The target is a PWI domain-containing protein from Pezizomycotina, and the sequence here may be just one domain of it. Its binding site is mostly helical, with some loop residues.

Target sequence: MPDVDVCHPLSPANPPPLPQNPYAPNGAPASTLTLHYLQQKVLRSIKGPPEYAKKVDMQKVNLEVMKQWISTRIVEILGTEDDVVIDYAFSLLEQRMPDPKYIQYQLTGFLEKDTPAFCKQLWSLLLSAQDSKTGVPQELLEAKKEELRLEKVRRHSHPTKPYNL

Starting design, an 85-residue minibinder: DEEEDEEDEEFEDEIIVYLLNAINMAIVIIRILRAIRKAEKGGGGEEGKRELRRYRKKLRRLMPYFDKRLAKLEEMIGEAEKRRE

The site includes the target's L38 to S45, D82 to Y88 and Y105 to E112. All structures and outcomes here are computed predictions, not laboratory measurements. Each mutant alters the binder and is compared with the reference, the best design so far. The first reference is the starting design, which the model cannot place confidently on the target.

## Positions 21 and 31

Q: What do N21F and R31L do in the binder's first helix?

A: The mutant ranks worse. Both mutations replace polar side chains with hydrophobic ones, but neither design docks convincingly, so contacts offer no explanation.

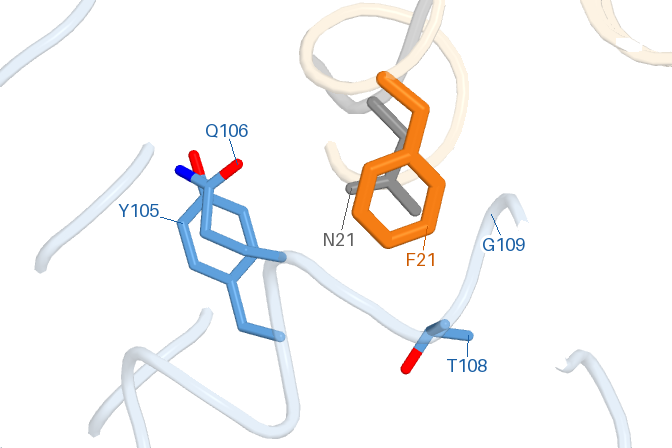
N21F with target Y105, Q106, T108 and G109; close-ups show the old side chain gray, the new one orange and target residues blue. Each close-up shows one of several predicted models, with close polar atoms joined by dashes; only those that persist from model to model count as bonds in the text.

## Positions 17 and 64

Q: How does V17L in helix 1 fare with P64Q in helix 2?

A: This mutant ranks far better and becomes the reference. It docks with L17 against the target's V42 and Y105, while Q64 makes no lasting contact. Leucine's longer reach may fill a hydrophobic patch, and removing proline may steady helix 2; their contributions cannot be separated.

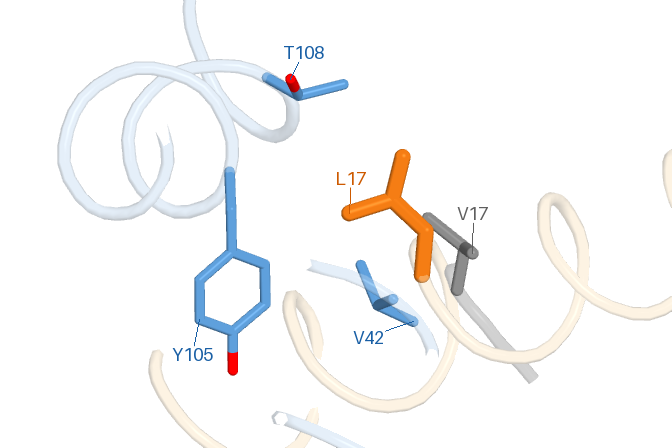
V17L with target V42, Y105 and T108.

## Positions 27 and 28

Q: What happens with I27A and V28I in helix 1?

A: The ranking is about the same, and the reference stays. Position 27 has no stable target contact either way. I28 rests on the target's Y88, which valine only grazed, and binder N24 switches its hydrogen bond from target Y105 to Y88, without net benefit.

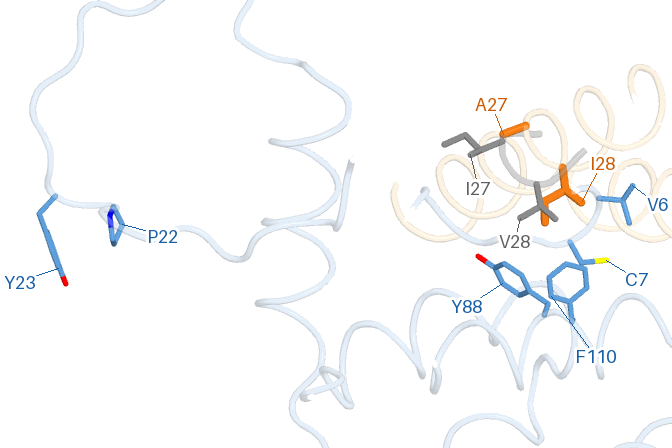
V28I and I27A with target residues including Y23, Y88 and F110.

## Positions 31 and 62

Q: What follows from R31Q and L62A?

A: By the model, this mutant is less likely to bind. Neither residue at 31 holds a target contact. In helix 2, L62 lies against the target's V84 and F110, whereas alanine just brushes V84. Binder N21 also loses its hydrogen bonds to the target backbone. Lost hydrophobic packing is a plausible cause, though L62A is not tested alone.

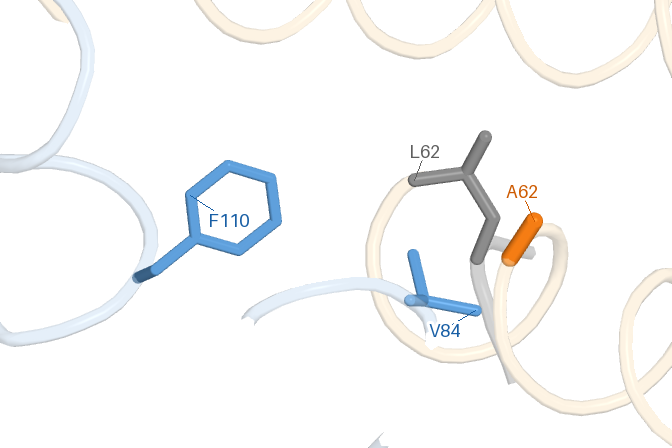
L62A with target V84 and F110.

## Position 32

Q: How does I32K, in helix 1, compare?

A: It ranks far worse, and the model no longer settles on a pose. I32 has no consistent target contact in this reference, so contacts do not explain the drop. A charge here may disturb the binder's own packing.

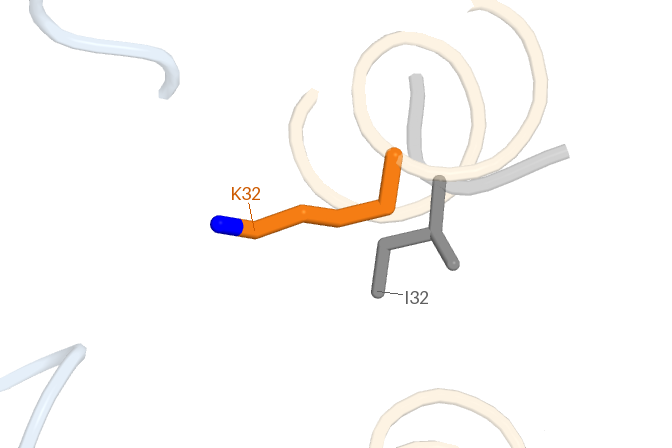
I32K laid onto the earlier design's pose, with no target residue close enough to draw.

## Positions 16 and 20

Q: What is the effect of I16L with L20A?

A: The model finds this pair far less likely to bind. In helix 1, I16 covers the target's L38, K41 and V42, but L16 retains only K41. Alanine at 20 gives up target Q39 and V42. The pose shifts, and binder D13 loses its salt bridge to target K41. Despite new hydrogen bonds, the hydrophobic patch seems underfilled.

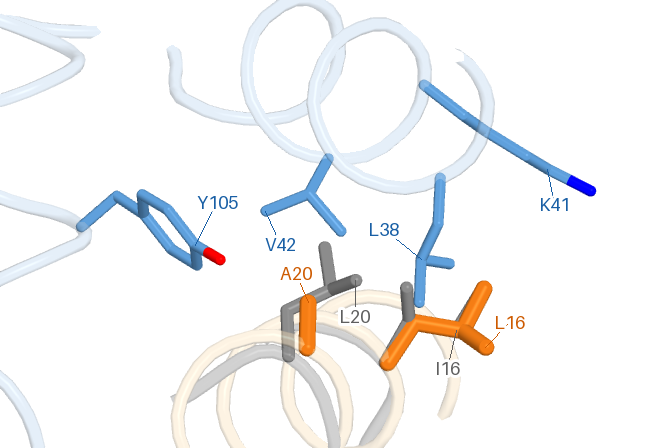
L20A and I16L with target L38, K41, V42 and Y105, the old binder laid onto the new pose.

## Position 69

Q: What does R69N do in helix 2?

A: It ranks better and is carried forward. Arginine forms a salt bridge with the target's E112 and hydrogen bonds to the T108 and G109 backbone. Asparagine keeps only the G109 bond and packing, while a shifted pose brings binder Y18 onto target T108. The shorter side chain may let the helices seat better.

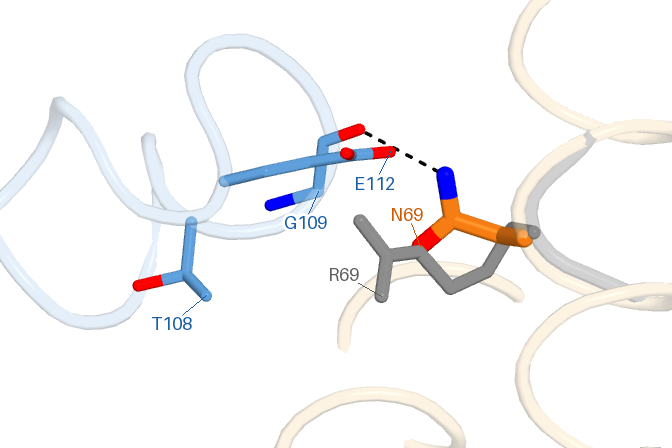
R69N with target T108, G109 and E112.

## Positions 20 and 58

Q: How do L20I and K58N fare?

A: Together they rank far worse. Isoleucine, which branches closer to the backbone, misses the target's Q39 and V42. In helix 2, N58 still meets target V84 but lacks lysine's salt bridge to D87, which binder R54 takes up as the pose moves. Either mutation could be responsible.

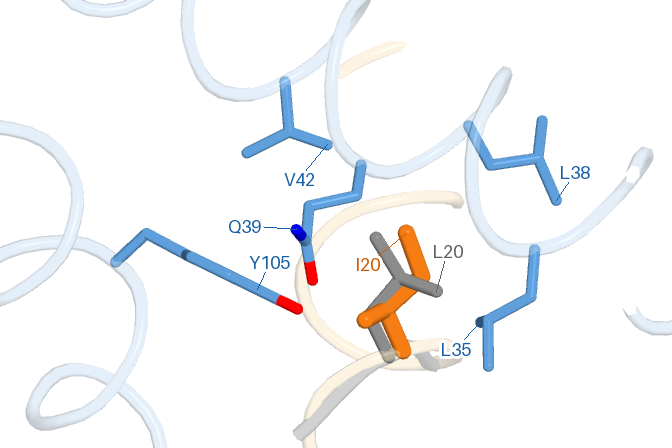
L20I with target L35, L38, Q39, V42 and Y105.

## Position 17

Q: What happens with L17Y?

A: Binding is far less likely, by the model. Tyrosine keeps leucine's contacts with the target's V42, Y105 and T108, and adds a hydrogen bond to T108. However, the pose shifts, pulling binder I16 off target K41 and V42, and binder D13 off S45. The ring is probably too bulky here.

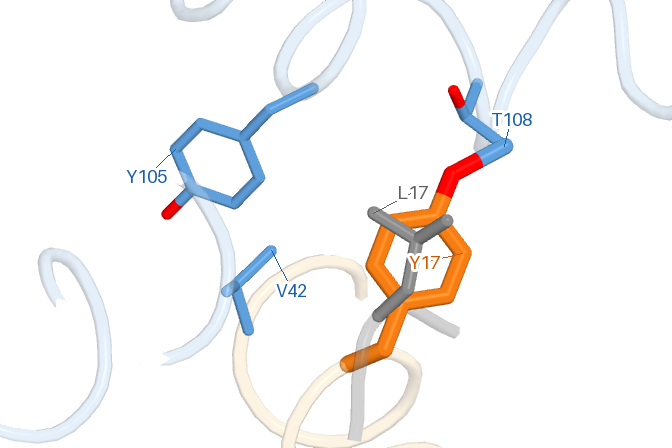
L17Y with target V42, Y105 and T108.

## Positions 17 and 68

Q: And L17M with K68H?

A: The ranking hardly changes, so the reference stands. Methionine keeps leucine's partners and also reaches the target's I46, suggesting that a flexible chain fits where a ring does not. In helix 2, H68 trades lysine's salt bridge with target E112 for a hydrogen bond.

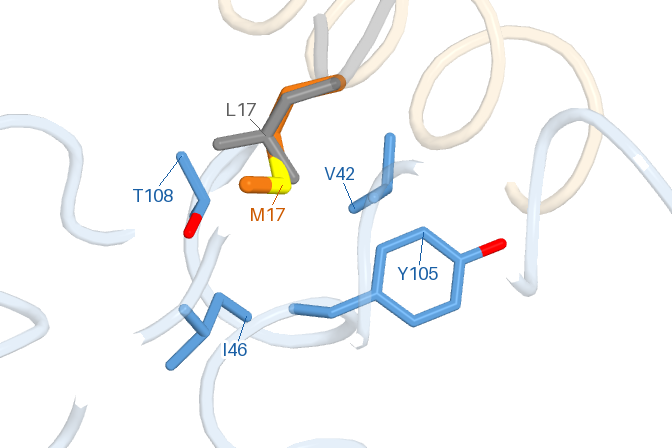
L17M with target V42, I46, Y105 and T108.

## Position 18

Q: What does Y18E do in helix 1?

A: This mutant ranks far worse. Tyrosine leans on the target's T108, while glutamate finds no regular partner. The pose moves, costing binder D13, I16 and N21 some of their contacts. The ring may brace the helix, and a negative charge may sit poorly near target E112.

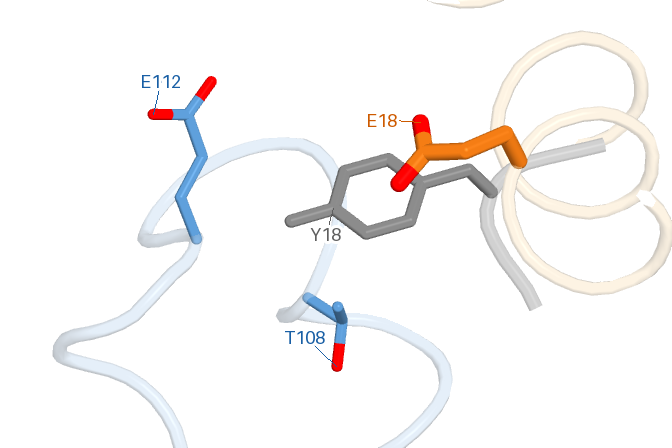
Y18E with target T108 and E112.

## Position 62

Q: How does L62R compare?

A: By the model, it is far less likely to bind. Arginine still touches the target's V84 but loses F110, and in the altered pose binder N21 and N69 lose their hydrogen bonds to target G109. As with alanine, the inference is that this spot needs a substantial hydrophobic side chain.

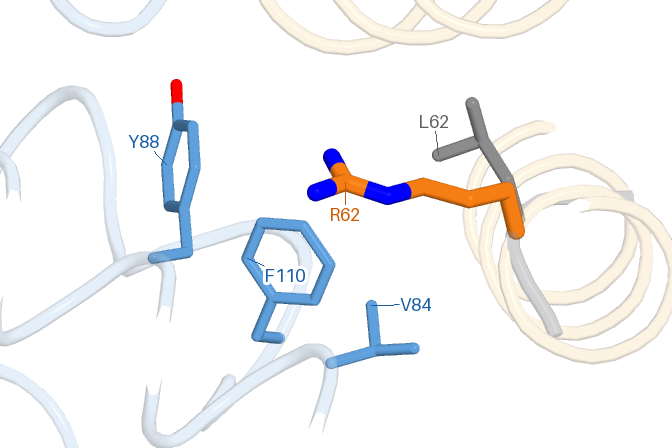
L62R with target V84, Y88 and F110, the old binder laid onto the new pose.

## Positions 17 and 31

Q: What if L17Y is paired with R31F?

A: The pair ranks far worse and yields no reliable pose. In the reference, L17 fills its hydrophobic patch and R31 hydrogen-bonds to the backbone of target P22. L17Y alone already causes a large drop, so the part R31F plays is unclear.

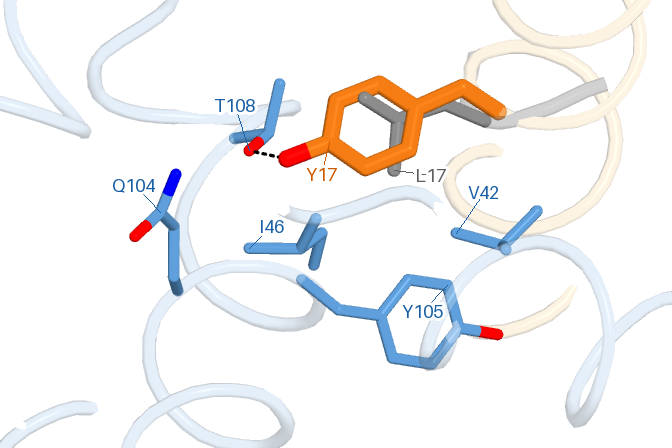
L17Y with target V42, I46, Q104, Y105 and T108.

## Positions 58 and 65

Q: What comes of K58R and Y65M in helix 2?

A: Predicted binding becomes far less likely, and the docking is uncertain. Y65 hydrogen-bonds to the target's D82 and nestles against V85 and F110; methionine lacks both its ring and its hydroxyl. Arginine keeps the charge that K58 offers target D87, so Y65M is the likelier cause, though it is not isolated.

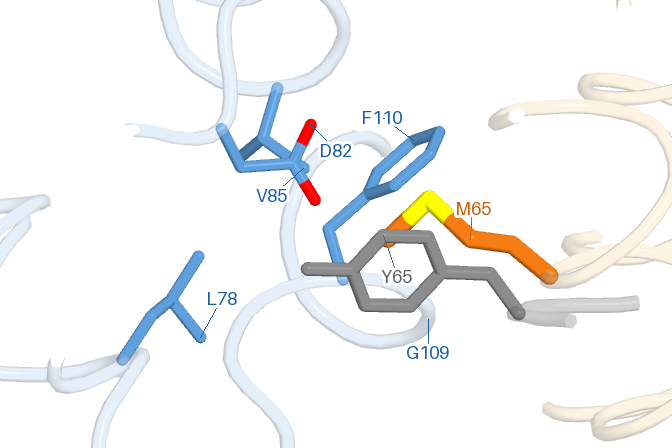
Y65M with target L78, D82, V85, G109 and F110.

## Positions 13 and 62

Q: How does D13Y fare with L62A?

A: The mutant ranks far worse. In helix 1, Y13 lies against the target's V42 and S45 but forfeits aspartate's salt bridge to K41. A62 again loses target F110, and binder L17 slips off target V42 as the pose changes. Both mutations may contribute.

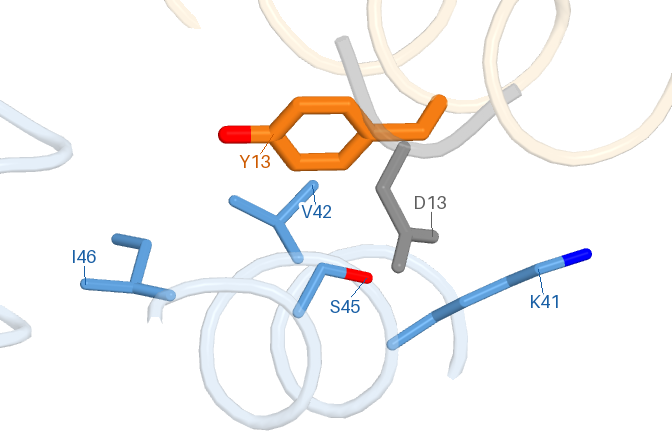
D13Y with target K41, V42, S45 and I46.

## Positions 28 and 41

Q: What do V28L and K41A do in the binder's first helix?

A: This mutant is more likely to bind, by the model, and becomes the reference. V28 has no steady partner, but leucine reaches the target's L10 and Y88. The pose adjusts, and binder N24 hydrogen-bonds to target Y88 instead of Y105. Binder position 41 makes no lasting target contact either way. Reaching L10, which isoleucine did not, may explain the gain, but K41A could contribute.

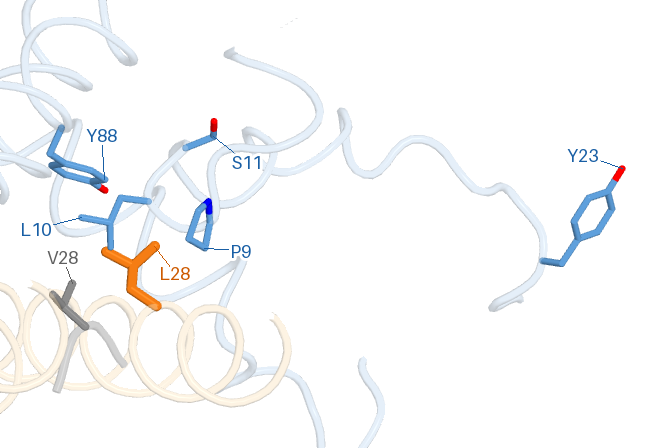
V28L with target P9, L10, S11, Y23 and Y88.

## Positions 39 and 58

Q: What is the effect of A39L with K58M?

A: It ranks about level, and the reference is kept. Position 39, in helix 1, holds no target contact before or after. M58 loses the salt bridge to the target's D87 but keeps V84 and gains L10, so added packing may offset the lost charge pair.

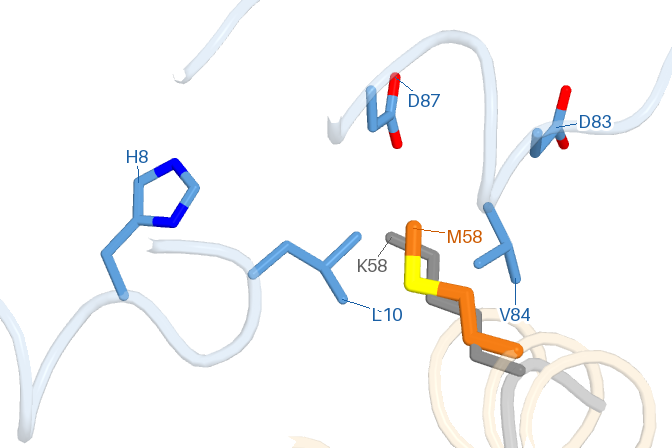
K58M with target H8, L10, D83, V84 and D87.

## What this target wants

The best design carries V17L, V28L, K41A, P64Q and R69N. It ranks far better than the start, with a confidently predicted interface.

Final sequence: DEEEDEEDEEFEDEIILYLLNAINMAILIIRILRAIRKAEAGGGGEEGKRELRRYRKKLRRLMQYFDKNLAKLEEMIGEAEKRRE

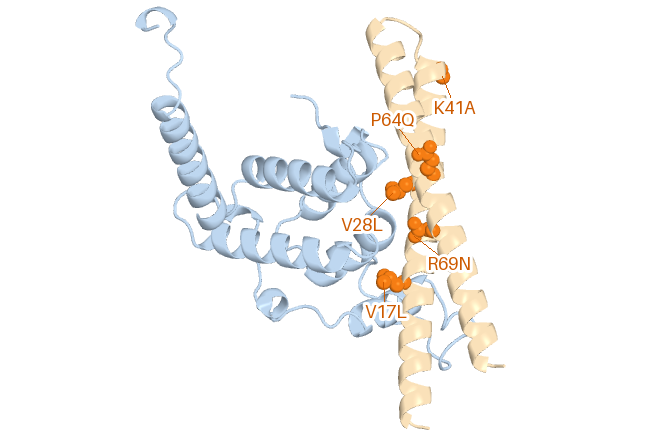
The final complex, with the target pale blue, the binder pale orange and side chains that differ from the start as orange spheres.

In helix 1, the predictions favor aliphatic side chains of the right shape: I16, L17 and L20 over the target's L38, V42 and Y105, and L28 against target L10 and Y88. Binder I32 also meets L10 in the final pose, Y18 rests on target T108, and M25 on G109 and F110. In helix 2, they favor hydrophobic L62 and aromatic Y65 around the target's V84, V85 and F110.

Short polar side chains supply hydrogen bonds: binder N21 and N69 to the target backbone at G109, and N24 to target Y88 and Q106. Binder D13, K58, R61 and K68 pair with target K41, D87, D82 and E112 respectively, though the salt bridges from 58 and 68 appear replaceable.

The predictions disfavor tyrosine at 17, glutamate at 18, lysine at 32 and arginine at 62. Paired mutations also caution against shrinking L20 or L62, or replacing Y65. An extra contact seems worth little if it unseats its neighbors.